Editing a helical minibinder against a DUF1573 protein

The target is a DUF1573 domain-containing protein from a Bacteroidales bacterium: MKTTVTIFVFLIASVCVNAQDKQANDAKILGASISWASSTTFDFGTVKKGVPVTATFEFTNNGSEPLIISDAKGSCGCTSVEYSQKPIAPRVKGFVKATFNATSIGSFYKSVTVSNNTTDKTVMLYIKGQVIE

The starting binder has 85 residues: SKREILEFLRKRYKEFQEDVEEIIEILEKEIDEIAEEIKKKFGLSEEETKRLRRKMKVKLYMLEIKLQRAALRVIREYEKEVEND

The predicted pose of the binder on its target:
Amino acid sequence: MKTTVTIFVFLIASVCVNAQDKQANDAKILGASISWASSTTFDFGTVKKGVPVTATFEFTNNGSEPLIISDAKGSCGCTSVEYSQKPIAPRVKGFVKATFNATSIGSFYKSVTVSNNTTDKTVMLYIKGQVIE
Amino acid sequence: SKREILEFLRKRYKEFQEDVEEIIEILEKEIDEIAEEIKKKFGLSEEETKRLRRKMKVKLYMLEIKLQRAALRVIREYEKEVEND
Repeated sequence: MKTTVTIFVFLIASVCVNAQDKQANDAKILGASISWASSTTFDFGTVKKGVPVTATFEFTNNGSEPLIISDAKGSCGCTSVEYSQKPIAPRVKGFVKATFNATSIGSFYKSVTVSNNTTDKTVMLYIKGQVIE
Repeated sequence: SKREILEFLRKRYKEFQEDVEEIIEILEKEIDEIAEEIKKKFGLSEEETKRLRRKMKVKLYMLEIKLQRAALRVIREYEKEVEND
């Protein structure tokens, strides 16, 4: 009842408004936008073999519409990724976390591809460091 | 008056947002159930099931954005008419 009335009012008003010009608003109404809190490259420095390490990439949605992270995937199976699953409202924070398994000794430089609903569609994050005994 | 109509629309828009959030939560649960049914029927791996579930939820969230965009357009057009008086 309440929901039906609310939807009905918006549908009727939408029909009336849709007869008007669909001119683009100013640049502030651009949809979603990612503003990273820090560098998009995280350097772990020196890490011990067999001890997983996690980099957290925090961001804020600086856009005017909800931001959706549709997927986030590491360049190899050595890197697992977690990310904000729900839509992120304007000015609200979200995250992408990359965990590196550190199973092989030596330098590493891995990427994370973050798919999203911004105009750029994807963004690359990087993790690096050196695994020692 | 136009201002009174605008205030009414703003109040109803908040109620609309709440109703949509409730509907989205219900549909998220349905998506979880459907994904598990497909996994069992067709023998999907855990990873394949996660990808399917994610695809369905992303489409749901994009629909939510389209609905909110349409409702907000109505309010913004009335705001311009009030400003131009």

The binder's second helix lies across a site made mostly of loops. Binder V58, Y61, M62 and I65 gather around target I68, with target P66, S70 and P87 alongside. Binder R54 hydrogen-bonds to the target at one end of this patch, and binder R69 forms a salt bridge with target E65 at the other. From the first helix, binder E28 pairs with target K86. Both helices also touch the target's largely hydrophobic N-terminal stretch, around F10 and S14.

All structures and binding effects described here are computed, and none has been measured. Each variant is made from the best design so far, called the reference, and compared with it. Edits always refer to binder positions.

Do A70->S and V74->I together weaken binding? No, predicted binding looks unaffected. Both sit in the second helix. Serine rests against target S14, which alanine only grazed, while isoleucine keeps valine's contact with target A13 but loses S14. The first helix picks up contacts with target T6 and I7. These small exchanges bring no net gain, and the starting design remains the reference.

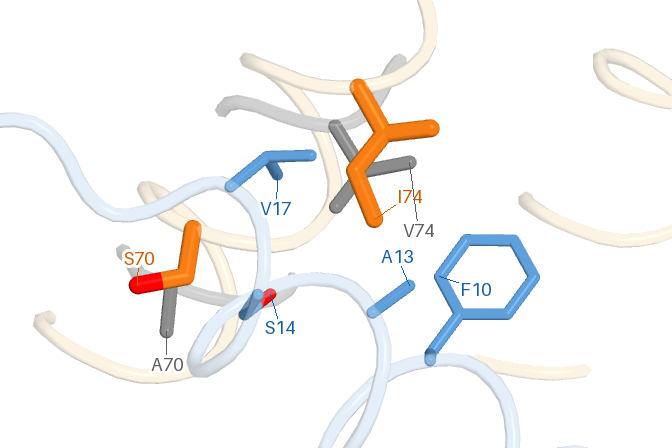
A70->S and V74->I beside target F10, A13, S14 and V17, with old side chains in gray, new ones in orange and target residues in blue. In every panel, a dashed line is a polar contact in that particular model; a bond that most other predictions lack is treated as absent in the text.

Does the binder attach better after R54->E and I65->D? No, it is predicted to attach far less well, and it has no reliable placement on the target. The arginine hydrogen-bonded to the backbone of target I69, S70 and Q85, and to the Q85 side chain. The isoleucine lay against target P66 and I68. Glutamate cannot donate hydrogen bonds as arginine does, and aspartate puts a charge on a nonpolar patch. Either could be harmful, and both are discarded.

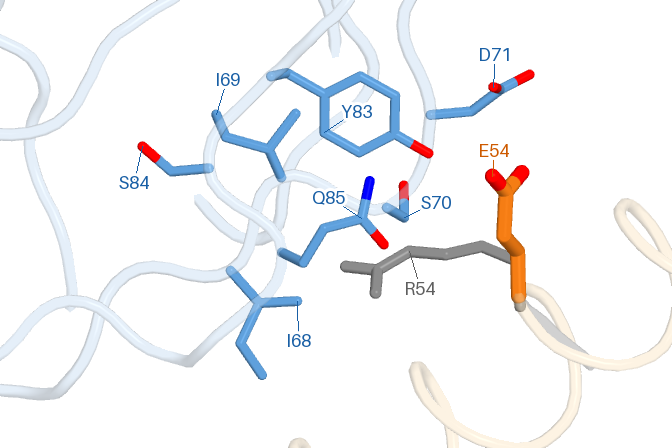
R54->E near target I69, S70 and Q85, with the variant laid onto the earlier design's pose.

What would you expect R3->K to do to binding strength? Probably nothing, according to the prediction. Neither side chain holds a contact with the target from this spot at the start of the first helix, and the positive charge is preserved. Binder R54 gains a contact with target Y83, but the reference stays as it is.

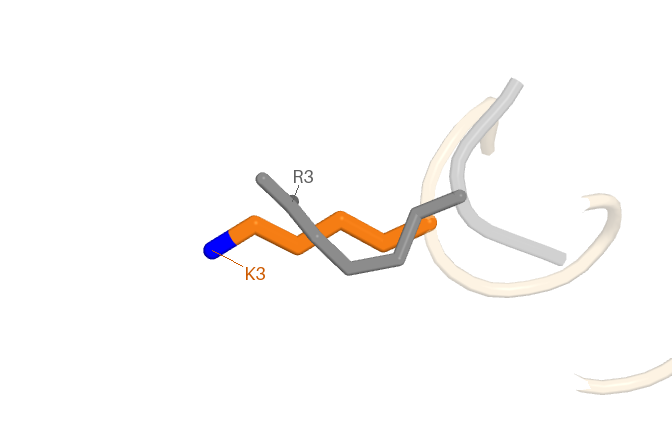
R3->K, with no target residue close enough to be drawn.

Is the L9->M variant predicted to bind less well than the reference? No, comparable binding is expected. One hydrophobic side chain replaces another in the first helix, and neither engages the target consistently. The binder's position shifts somewhat, and the edit is not kept.

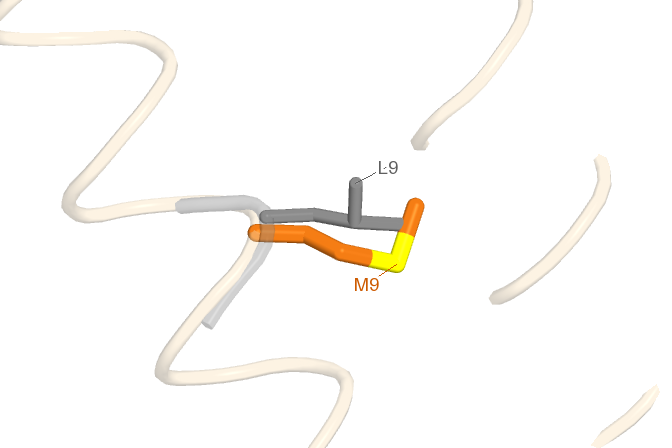
L9->M, with the old binder laid onto the new pose and no target residue near enough to show.

What is the predicted consequence of R69->E with E81->A? Decline, and a large one, with no dependable bound arrangement. Binder R69 formed the salt bridge with target E65, so glutamate there would set two negative charges face to face. Binder E81, near the end of the same helix, had no lasting contact. The charge reversal is the likelier cause, though it is not tested alone. Both edits are dropped.

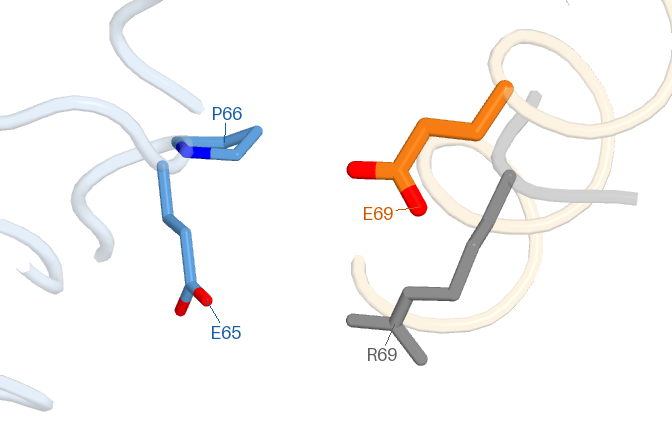
R69->E next to target E65 and P66.

Is binding lower or higher after E15->K and A70->G? Neither, as it is computed to be essentially the same. Position 15, in the first helix, stays clear of the target with either charge. Glycine gives up alanine's faint contact with target S14, and the pose moves. That contact seems to be worth little, and the reference is unchanged.

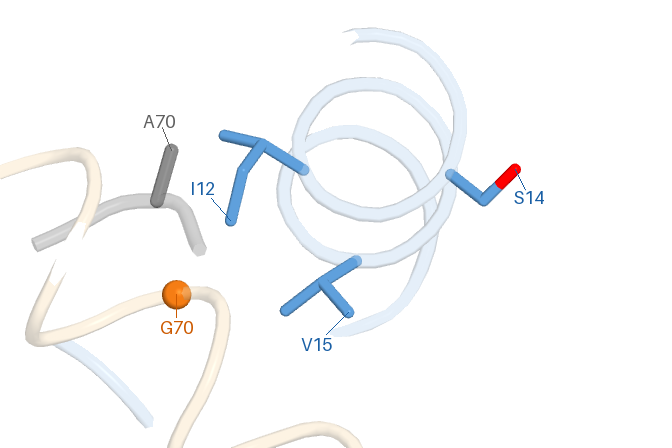
A70->G near target I12, S14 and V15.

Does R54->H weaken binding? No, it is predicted to strengthen it. Histidine keeps the hydrogen bonds to the target I69 backbone and Q85 side chain, and gives up those to the S70 and Q85 backbone. It still lies against target Q85 and now also meets Y83. Elsewhere, binder R51 gains a salt bridge with target D71, and binder M62 reaches target N117. A compact ring that both donates a hydrogen bond and sits against a tyrosine may fit here better than a long, flexible arginine. This variant becomes the reference.

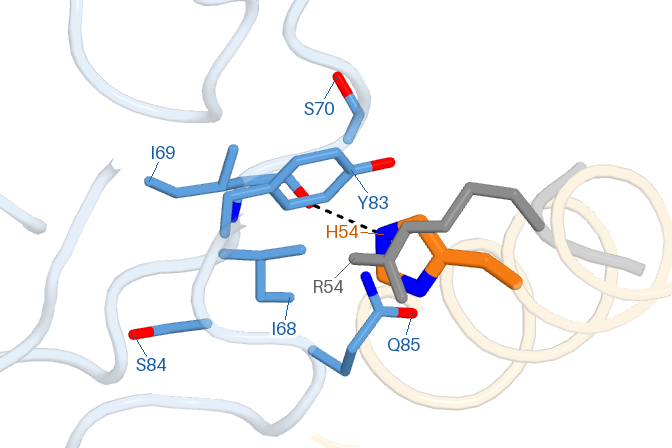
R54->H among target I69, S70, Y83 and Q85.

Does the binder attach better with A70->S alone? No, it is predicted to attach about as before. Alanine brushed target S14, and this time serine makes no persistent contact. Small side chains appear interchangeable here, and the alanine stays.

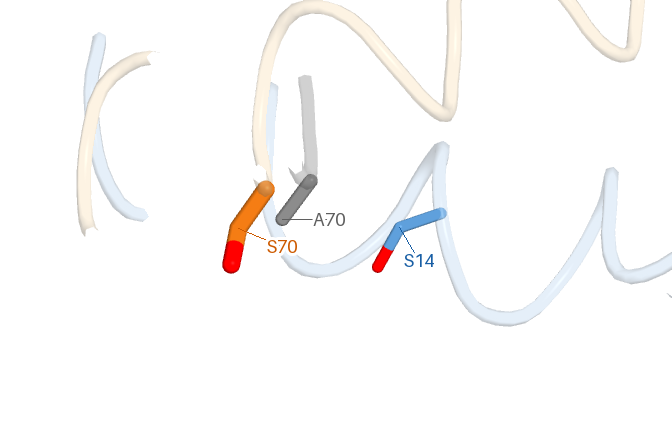
A70->S beside target S14.

What would you expect from H54->R combined with I65->D? Binding is predicted to be much weaker, and the binder no longer settles into a bound position. Histidine's contacts with target I69, Y83 and Q85 are lost, as are isoleucine's with target P66 and I68. Restoring arginine makes this simply the starting design plus I65->D. The starting design did dock, so the aspartate is enough to undo docking, presumably because burying a charge against nonpolar residues is costly. The reference keeps H54 and I65.

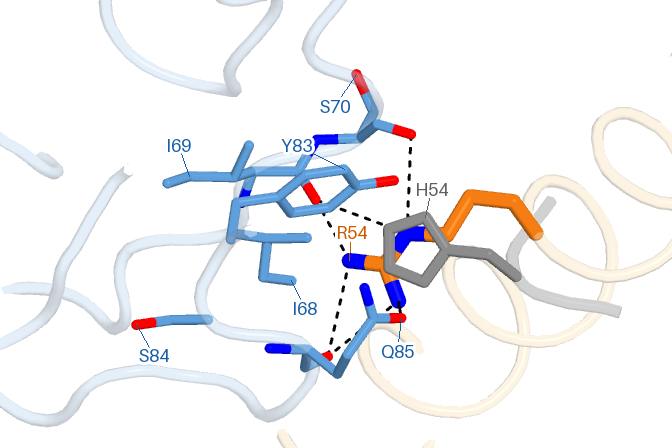
H54->R near target I69, S70, Y83 and Q85.

Would one anticipate a drop in predicted binding with E15->Q and D19->Y? No, similar binding is expected. In the first helix, position 15 loses a marginal contact with target T6. Aspartate 19 hydrogen-bonded to target T3 and lay against T3, T6 and I7, whereas tyrosine only rests on T3. The pose shifts, and binder R12 leaves target F10. That these losses make so little difference suggests this part of the interface contributes little. Neither edit is kept.

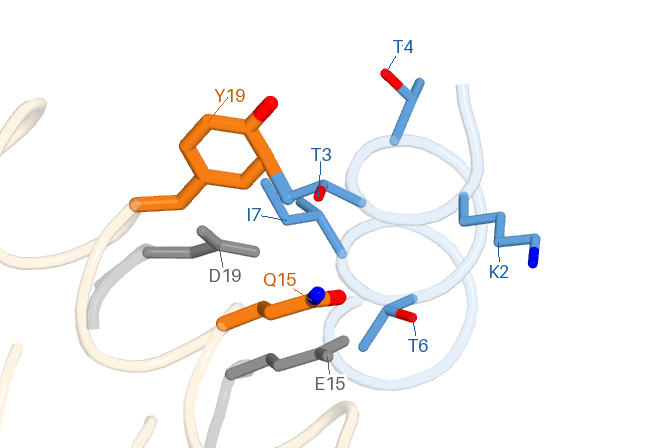
E15->Q and D19->Y beside target K2, T3, T4, T6 and I7.

What verdict describes the predicted effect of I65->T with A70->F? Decline. The smaller, more polar threonine touches target E65 in place of P66 and I68. Phenylalanine loses alanine's slight contact with target S14 and finds no stable partner, and binder R12 parts from target F10. Lost hydrophobic contact at position 65 would agree with the aspartate result, but the bulky ring at 70 may share the blame. The reference stands.

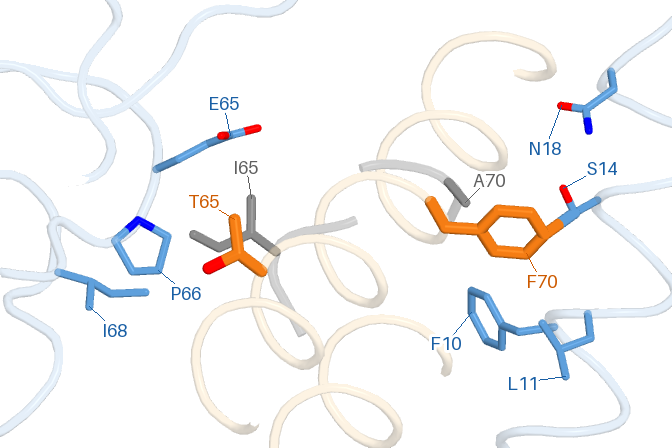
I65->T and A70->F, with target F10, S14, E65, P66 and I68 among the residues drawn.

Is binding lower or higher after E30->R? Neither, with the prediction essentially unchanged. This first-helix position has no regular contact with the target before or after, which probably explains why a charge reversal is tolerated. The pose shifts, and the edit is left behind.

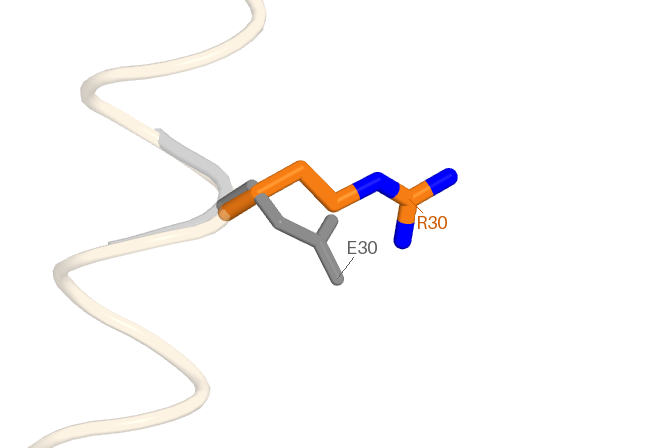
E30->R, with no target residue within drawing distance.

Do Q68->T and R76->L weaken binding? No, they strengthen it in the prediction. Both lie in the second helix. Threonine gives up glutamine's glancing contact with target P66. Leucine settles against target K28 and I29, where arginine had no firm contact. Binder R69 and L72 now also meet target I29, and binder E79 forms a salt bridge with target K28, while binder F16 leaves target F10. Leucine suits an isoleucine and the hydrocarbon part of a lysine, and removing arginine may also relieve repulsion from that lysine. The contacts point toward position 76, but the edits are not separated. Both go into the new reference.

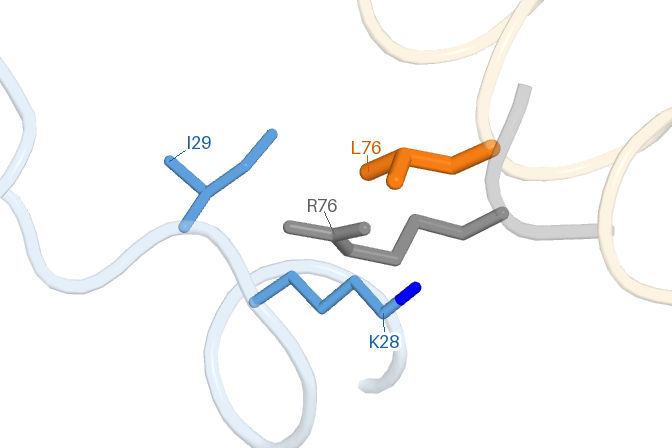
R76->L beside target K28 and I29.

Does the binder attach better after E28->Q and R73->F? No, it is predicted to attach less well. Binder E28 is only just in contact with target K86 in the reference, and neutral glutamine loses even that. Binder R73, in the second helix, skimmed target N25 and I29, whereas phenylalanine lies against target V15. The pose shifts: binder F16 and R69 find target F8 and L30, but binder R69 and L72 leave target I29, and binder V74 leaves target A13. The new contacts may not repay the loss around I29, and the missing charge could also matter. Neither edit is carried forward.

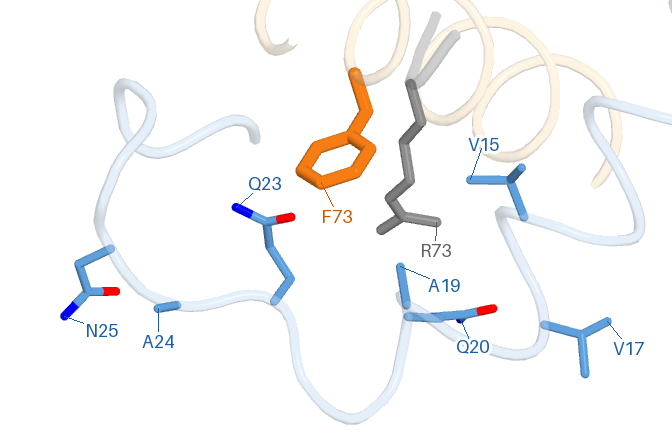
R73->F near target V15, Q20, Q23, A24 and N25.

What would you expect R3->K with E64->M to do to binding? Probably strengthen it, the prediction says. Neither position holds a contact with the target before or after, so the contacts do not explain the gain. R3->K made no difference on an earlier reference, which hints at the second-helix methionine without establishing its role. This variant becomes the reference.

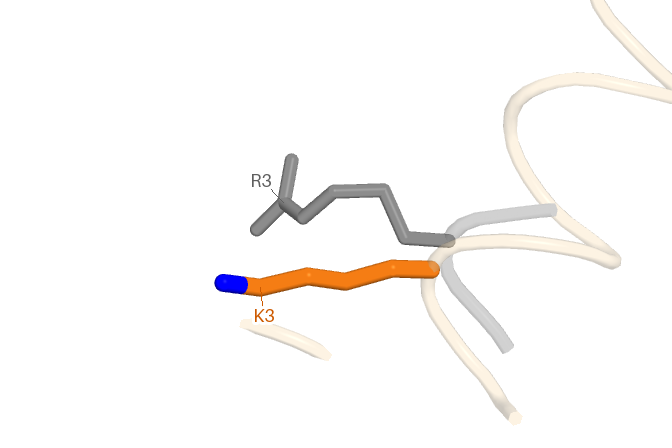
R3->K, with no part of the target close enough to appear.

Is the D19->E variant expected to bind less well than the reference? No, comparable binding is predicted. The aspartate has no sustained target contact in this reference, and the longer glutamate only just reaches target K2. The edit is not kept.

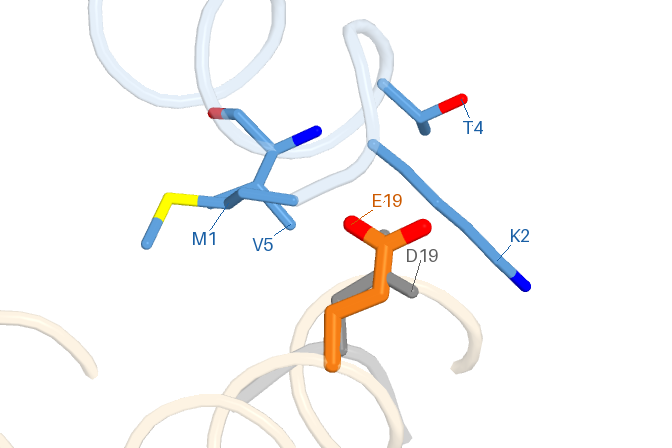
D19->E near target M1, K2, T4 and V5.

The best design carries R3->K, R54->H, E64->M, Q68->T and R76->L. It is predicted to bind far better than the starting design, with a confidently modelled interface.

Its sequence is: SKKEILEFLRKRYKEFQEDVEEIIEILEKEIDEIAEEIKKKFGLSEEETKRLRHKMKVKLYMLMIKLTRAALRVILEYEKEVEND

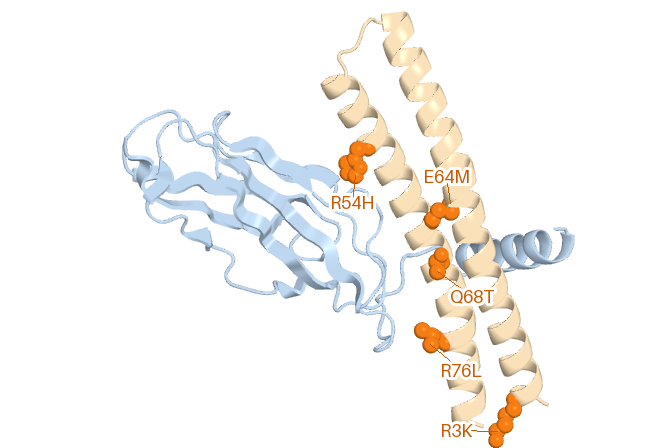
The final complex, with the target in pale blue, the binder in pale orange and side chains that differ from the start as orange spheres.

Against this target, the predictions favor a helix with hydrophobic contacts in two places. Binder V58, Y61 and I65 cover target I68 and its neighbors P66, S70 and P87, with binder M62 against target N117. Farther along, binder L72 and L76 meet the target loop at K28 and I29. At binder position 54, histidine is favored over arginine, and it hydrogen-bonds to target I69 and Q85 while touching Y83. Complementary charges border these patches: binder R69 with target E65, binder E79 with target K28, and binder E28 with target K86.

The clearest thing to avoid is aspartate at binder position 65, where a sizeable hydrophobic side chain is favored. With less certainty, because the edits came in pairs, the predictions also argue against threonine there, glutamate at binder 69, and changes that pull the helix off target I29. Edits to binder positions 15 and 19 and swaps among small residues at 70 bring no predicted gain, which suggests that the target's N-terminal stretch offers less than its loops do.